Client: Which surface of the target does this 70-residue minibinder cover?

The target is the crossover junction endodeoxyribonuclease RusA from Alcaligenaceae: MTVIELPFPPSVNSYWRSPNSGKLAGRTLISEKGRVYRADVLEVAARYRVPMIRGRVAVTIDAFMPDRRRRDLDNMLKALLDGLVHARVIEDDSLIDKLSIERCGMAPKGFVRVFINPIRNQEAS

The starting binder is: QNFKDKAEKEIKKVLKKFKLDISYIKLLSEKSKEFIYDLIKKLKKYIVSKSQMEYLFEDWALANEELANQ

Folding the sequences together gives this model.
Amino acid sequence: MTVIELPFPPSVNSYWRSPNSGKLAGRTLISEKGRVYRADVLEVAARYRVPMIRGRVAVTIDAFMPDRRRRDLDNMLKALLDGLVHARVIEDDSLIDKLSIERCGMAPKGFVRVFINPIRNQEAS
Amino acid sequence: QNFKDKAEKEIKKVLKKFKLDISYIKLLSEKSKEFIYDLIKKLKKYIVSKSQMEYLFEDWALANEELANQ
């Protein structure tokens, strides 16, 4: 069981960029905000010595909003899960068998509290 | 100038410590070198894996390559 508090993630719209011109026009690339968020998650994981949880996992997210603006909860997920993979807290987002996110309140600048638990299949092969 | 040389020296030390490709330094913009140098200072007192450090350099080197290829 692992609990980690992370900065409030950028929205999915801020996480990606799509160049309007040049040879890369029409491609979807990670933004500078996305690269900074990945680095911030890495720093937190390193600071608190968060081990990688191998295999299938359940991920529960308590979101503390930075303000009262309307925000879709799913818009937070891409950056957050990508940051966890990049920081080597989880192996890959395809191994998340259970994912939940809940609005839990507000805090200045916001943050998220993430609970990660290993999952085992109950059926023998 | 002196800061640039200091940042590059520290980045090379980290690349050597983690046995990563030293050519990453050539792929980083000056802005990326400054960011990574500051982050490395924060990370020095922590335990960081090779794969964590490699992902960091890949993200910032790739960003420079994408701009250069436009």

Consultant: It covers a mostly helical face, where target V36, A39, L42 and A46 form a nonpolar strip among charged residues such as R35, R38 and E43. Target H86, A87 and R88 adjoin it. The binder uses helices 3 and 4 and the loop between them. All structures and effects on binding here are computed by a model, not measured.

Client: Each round builds on the parent, the best design so far. What does D59→Q do in helix 4?

Consultant: It is predicted to bind worse. Binder D59 lies against target R35 and R38 and forms a salt bridge with R38. The variant has no reliable pose, but glutamine is neutral, so losing the charge pair is a plausible cost.

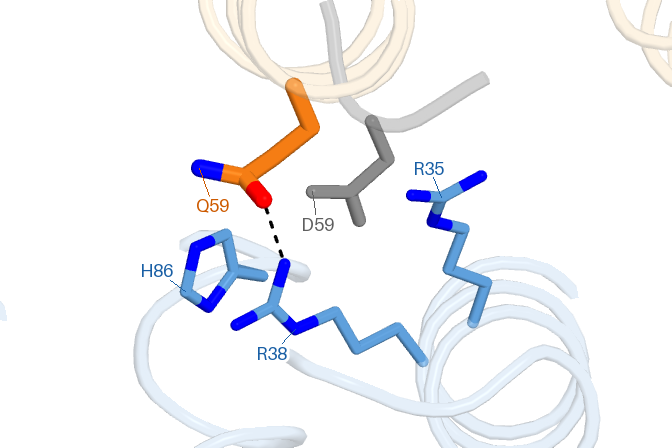
D59→Q beside target R35, R38 and H86, with the old side chain gray, the new one orange and target residues blue. Throughout, dashed lines are the polar contacts of just the one model drawn; the text counts only contacts that most of the models share.

Client: And K31→M, in helix 3?

Consultant: Predicted binding is weaker. Binder K31 pairs with target E32. Methionine has similar reach but cannot form a salt bridge, which may explain the drop, though its placement is uncertain.

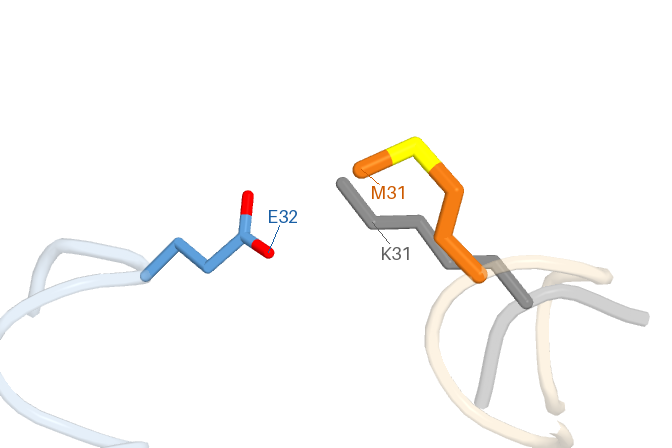
K31→M beside target E32.

Client: What about Q52→E + D59→L + W60→Y, all in helix 4?

Consultant: That comes out far behind in the prediction. In the parent, Q52 hydrogen-bonds to the backbone of target A87, D59 pairs with target R38, and W60 covers target R35 and V36. The variant cannot be placed confidently, and no single change can take the blame.

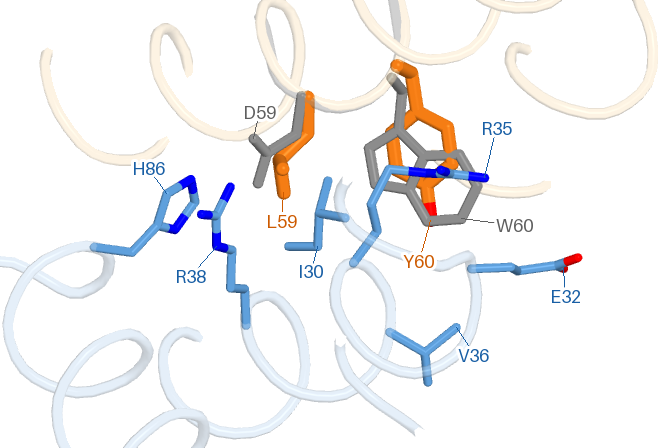
W60→Y and D59→L, overlaid on the parent's pose, near target R35, V36 and R38.

Client: How does Q70→S fare at the binder's tail?

Consultant: Predicted binding is about the same, so the parent stays. Q70 has no steady contact, and serine only grazes target K23, suggesting that neither contributes much.

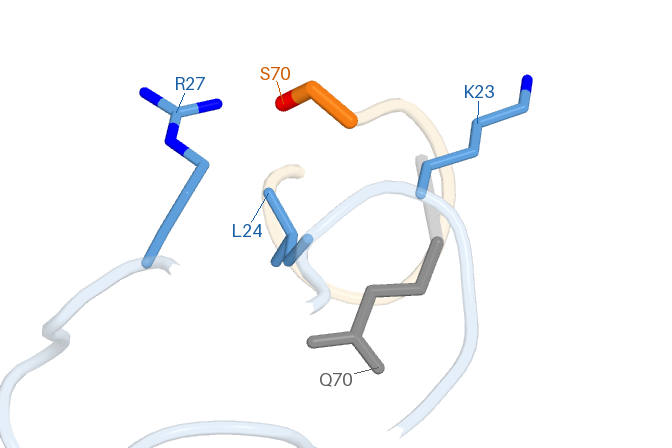
Q70→S near target K23, L24 and R27, with the old binder overlaid on the new pose.

Client: And Y46→F + V48→A + L56→Y?

Consultant: This is predicted to bind far worse. In the binder's connecting loop, Y46 rests on target A46 and R47, and V48 brushes target A46. Binder L56, in helix 4, just reaches target A39. Lost loop packing or crowding by the new tyrosine could be responsible, but there is no dependable pose to decide.

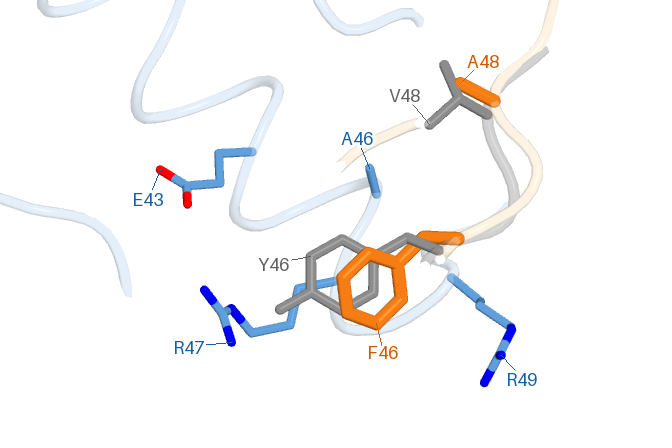
Y46→F and V48→A near target E43, A46, R47 and R49.

Client: What does Q52→E do alone?

Consultant: Predicted binding is far weaker. Binder Q52 nestles against target L42, A87 and R88, with its hydrogen bond to the A87 backbone. Glutamate has nearly the same shape, but cannot donate a hydrogen bond and is costly to shield from water. Either could matter, though its contacts are unresolved.

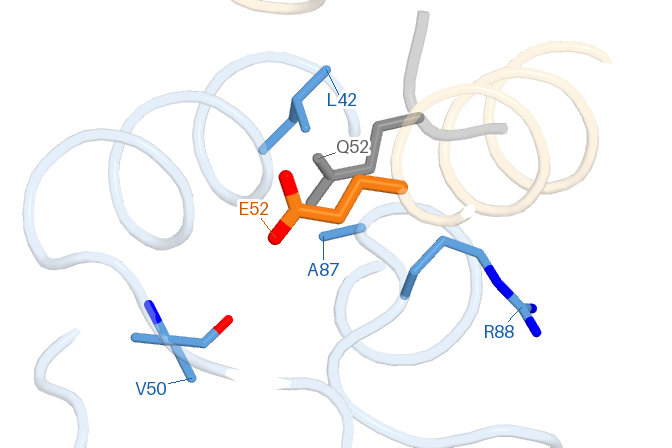
Q52→E, overlaid on the parent's pose, near target L42, A87 and R88.

Client: How about Y55→S + E66→V + Q70→F?

Consultant: It comes out behind in the prediction. On binder helix 4, Y55 leans on target H86 and R88, while E66 pairs with target R17 and touches target L24 and L29. Valine cannot keep that salt bridge, but with combined changes and an uncertain pose, this is only one candidate cause.

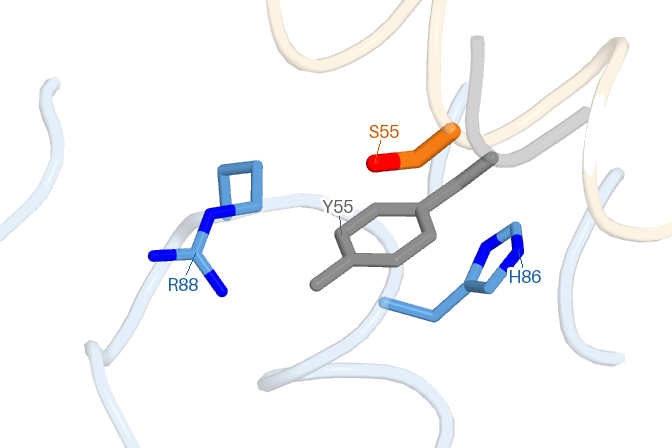
Y55→S, overlaid on the parent's pose, beside target H86 and R88.

Client: What happens with Y46→W?

Consultant: The design is predicted to bind far worse. Binder Y46 fits against target A46 and R47, whereas the variant finds no convincing placement. The larger ring system may not suit that space.

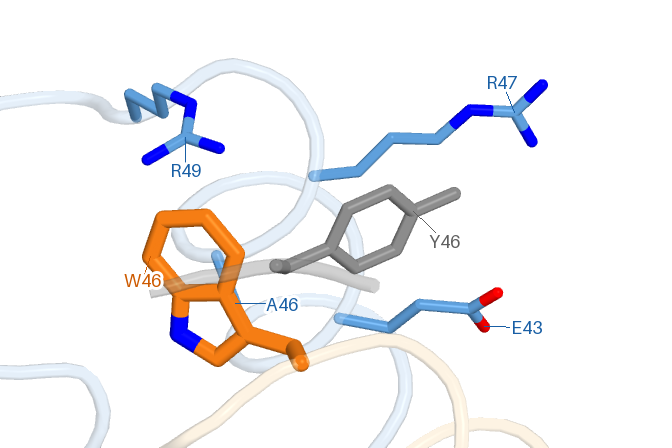
Y46→W near target E43, A46, R47 and R49.

Client: And Q52→M?

Consultant: Predicted binding is weaker. Methionine could in principle lie against target L42, but it lacks the amide for bonding to target A87. Its pose is unclear, yet together with the glutamate result, this suggests that the neutral amide matters.

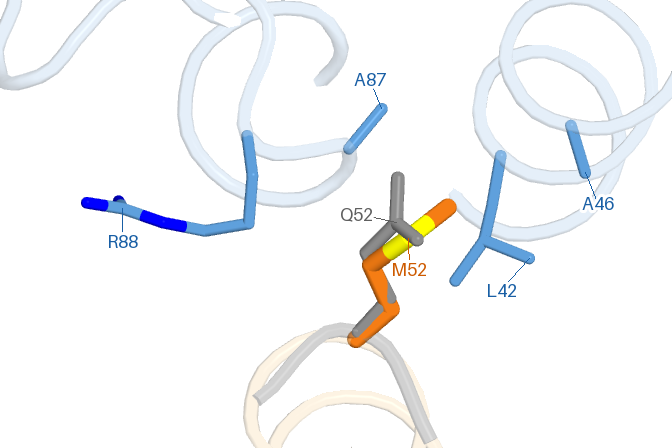
Q52→M near target L42, A87 and R88.

Client: What does D59→Y give?

Consultant: It falls far behind in the prediction. A bulky, neutral ring replaces the small acid paired with target R38. No trustworthy pose emerges, but adding bulk while losing charge might explain why it fares worse than glutamine.

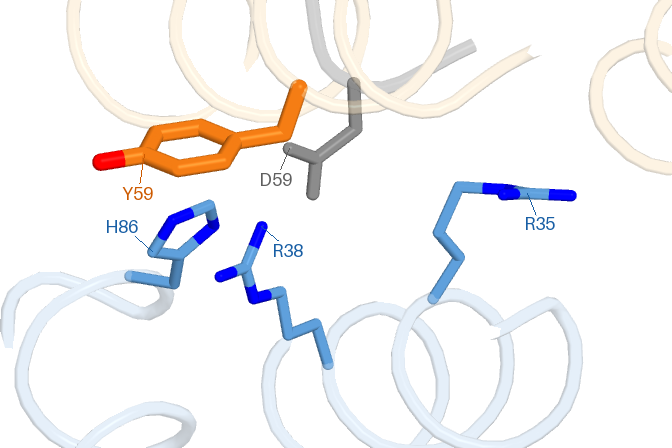
D59→Y beside target R35, R38 and H86.

Client: How does Y46→L compare with the parent?

Consultant: It is predicted to bind worse. Leucine is hydrophobic but lacks the flat ring and hydroxyl of the tyrosine that meets target A46 and R47. Its own contacts are uncertain, though hydrophobicity alone seems insufficient.

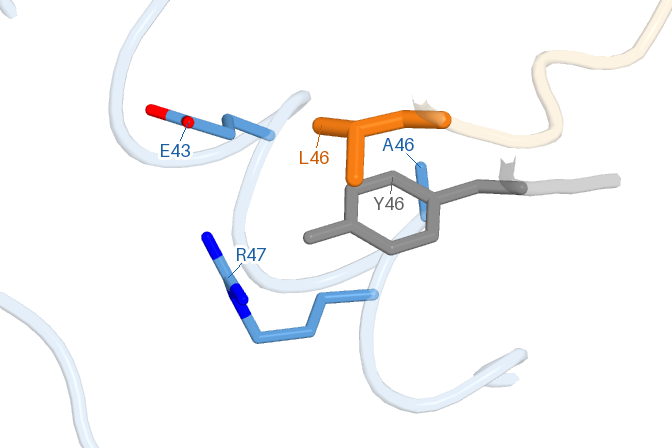
Y46→L near target E43, A46 and R47.

Client: And Y55→N + D59→E + Q70→T?

Consultant: Predicted binding is far weaker. The binder loses its ring against target H86 and R88, and the acid facing target R38 grows by one carbon. That extra length might spoil the salt bridge, but the variant has no settled pose and this round cannot separate the changes.

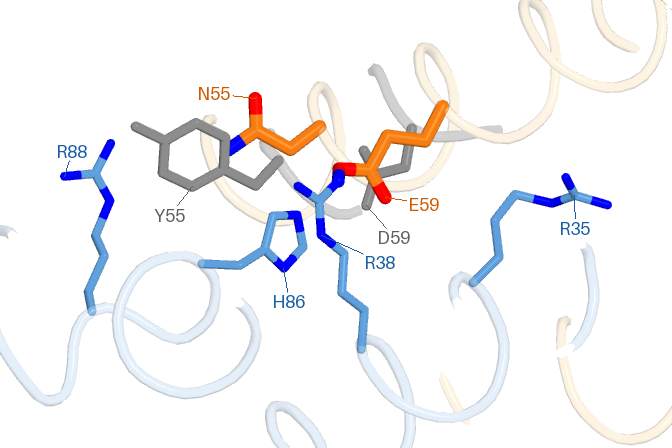
D59→E and Y55→N near target R35, R38, H86 and R88.

Client: What about Y46→F by itself?

Consultant: It comes out behind in the prediction. Only the hydroxyl is removed, and the parent's packing against target A46 and R47 doesn't explain why that matters, nor is the new pose reliable. Still, tyrosine now outperforms phenylalanine, leucine and tryptophan here.

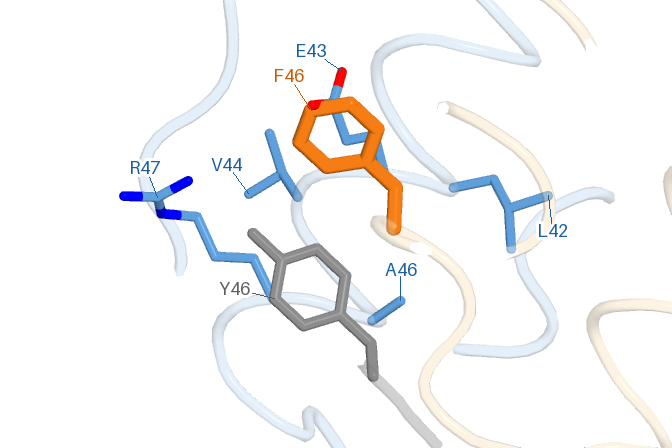
Y46→F, overlaid on the parent's pose, near target E43, A46 and R47.

Client: And Y55→N by itself?

Consultant: It is predicted to bind better, and becomes the parent. Tyrosine lies against target H86 and R88. Asparagine gives up R88 but stays against H86 and adds hydrogen bonding, including to that residue's backbone. Binder L43 also gains contact with target L42. A small polar group seems to suit this spot, and the earlier loss with Y55→N + D59→E + Q70→T probably reflects the other changes or their combination.

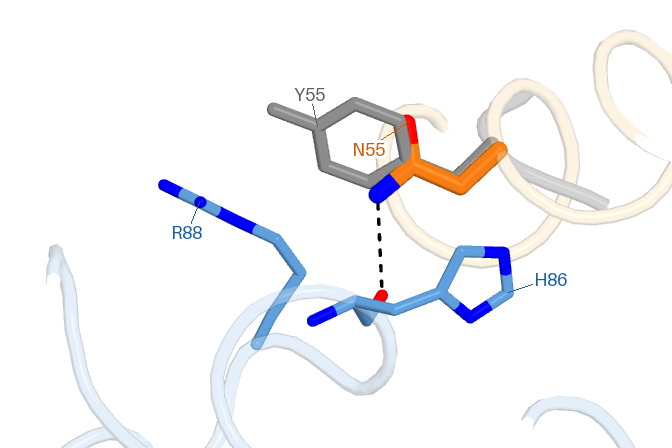
Y55→N beside target H86 and R88.

Client: With N55 in place, what does L43→A + L56→Q + E66→R do?

Consultant: Predicted binding is far weaker. Binder L43, in helix 3, sits against target L42 and E43, and binder L56 skims target A39 and H86. The changes shrink one leucine, make the other polar, and put a positive charge where E66 pairs with target R17. Each could hurt, and the variant's arrangement is too uncertain to say which does.

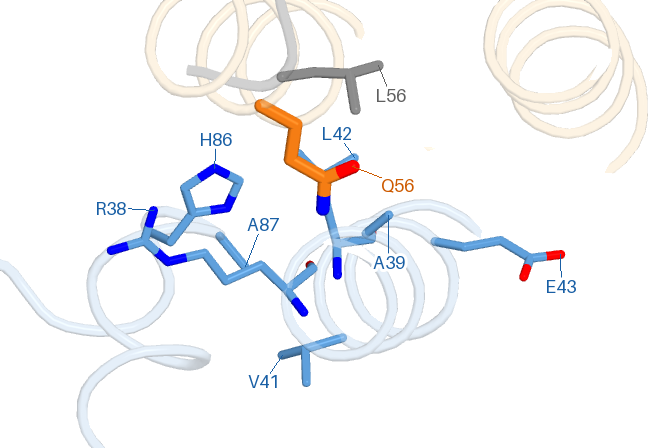
L56→Q, overlaid on the parent's pose, near target A39, L42 and H86.

Client: How does L39→K fare, in helix 3?

Consultant: It comes out ahead in the prediction and is carried forward. Leucine makes only glancing contact with target A39 and E43. Lysine lies along A39 and forms salt bridges with target D40 and E43. Its hydrocarbon stem and charged tip appear to match a nonpolar spot bordered by acids.

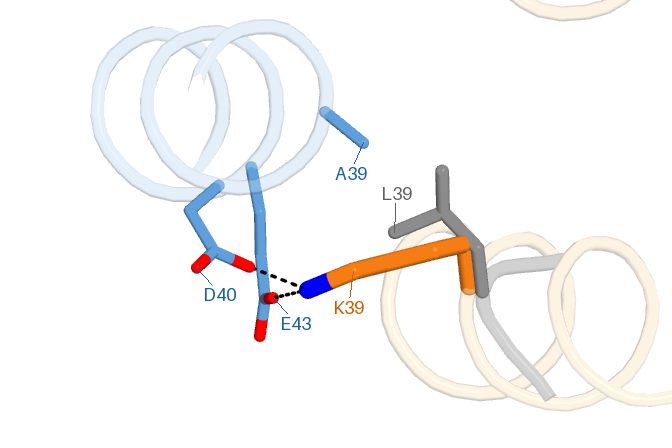
L39→K beside target A39, D40 and E43.

Client: What about L56→Y on that parent?

Consultant: It is predicted to bind far worse. Binder L56 now rests directly on target A39, where a larger ring with a polar tip may not fit. Crowding remains an inference, since the variant cannot be reliably positioned.

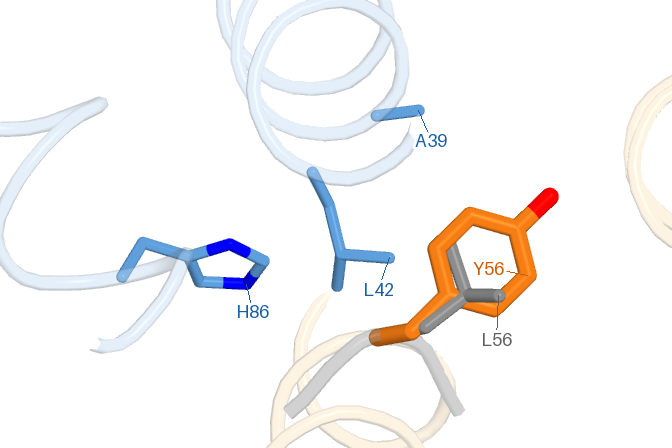
L56→Y near target A39, L42 and H86.

Client: And I22→E + D38→K + E54→D?

Consultant: Predicted binding is stronger, and all three are kept. These binder positions, in helices 2, 3 and 4 respectively, have no lasting target contact before or after. Elsewhere, binder E66 loses its contact with target L24. The contacts don't explain the gain.

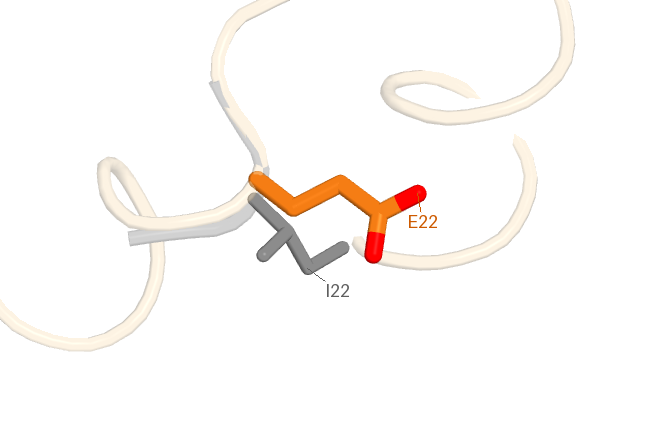
I22→E, with no target residue close enough to be drawn.

Client: What does K45→G + I47→P + N64→D do?

Consultant: It is predicted to bind better, and the changes are kept. In the binder's loop, K45 has no steady partner and I47 only brushes target A46. Afterward, G45 grazes target R49 and P47 rests against it. Position 64, in helix 4, has no steady contact either way. Binder D59 gains contact with target H86, while L56 loses its packing against target A39. Glycine permits unusual backbone angles and proline restricts them, so the loop may settle more favorably, but no change is isolated.

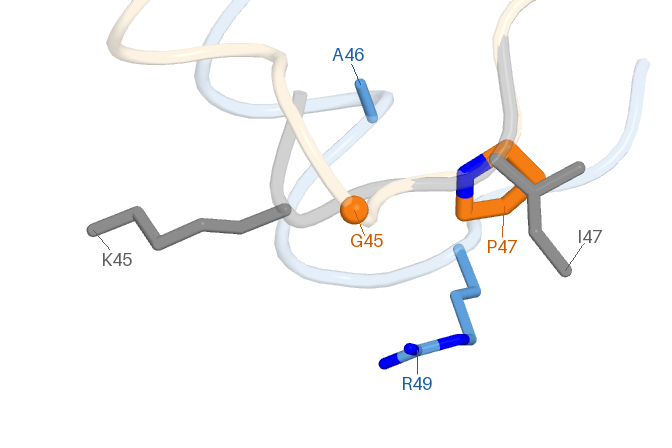
I47→P and K45→G near target A46 and R49.

Client: Which design is best overall?

Consultant: The one carrying I22→E + D38→K + L39→K + K45→G + I47→P + E54→D + Y55→N + N64→D. It is predicted to bind far better than the start, with a confidently modelled interface.

Its sequence is: QNFKDKAEKEIKKVLKKFKLDESYIKLLSEKSKEFIYKKIKKLKGYPVSKSQMDNLFEDWALADEELANQ

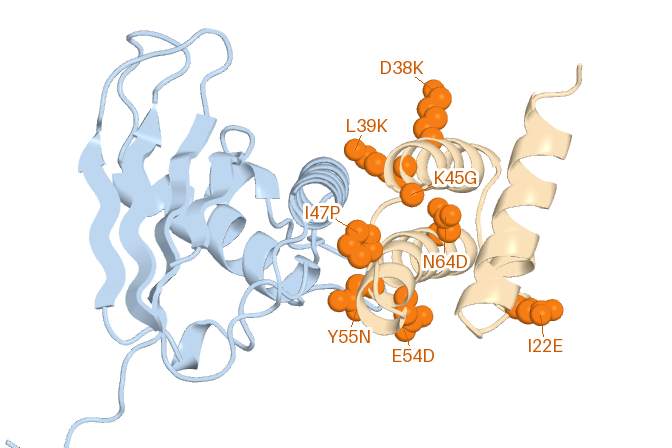
The final complex, with the target pale blue, the binder pale orange and side chains that differ from the start as orange spheres.

Client: So what does this target want from a binder?

Consultant: The predictions favor nonpolar cover for the central strip, with closely fitted polar groups around it. Binder F35 covers target V36 and A39, and W60 covers target R35 and V36, although neither is varied alone. The single changes support lysine at binder 39 for target D40 and E43, aspartate at 59 for target R38, glutamine at 52 for the target A87 backbone, and asparagine at 55 for target H86.

In the binder's loop, they favor tyrosine at 46 against target A46 and R47. Proline at 47 against target R49 and glutamate at 66 opposite target R17 have support only from combined changes. The predictions argue against removing the charge at binder 59, replacing the amide at 52, or adding bulk at 46 or 56. They also prefer lysine to methionine at 31, though its starting salt bridge is absent from the final interface.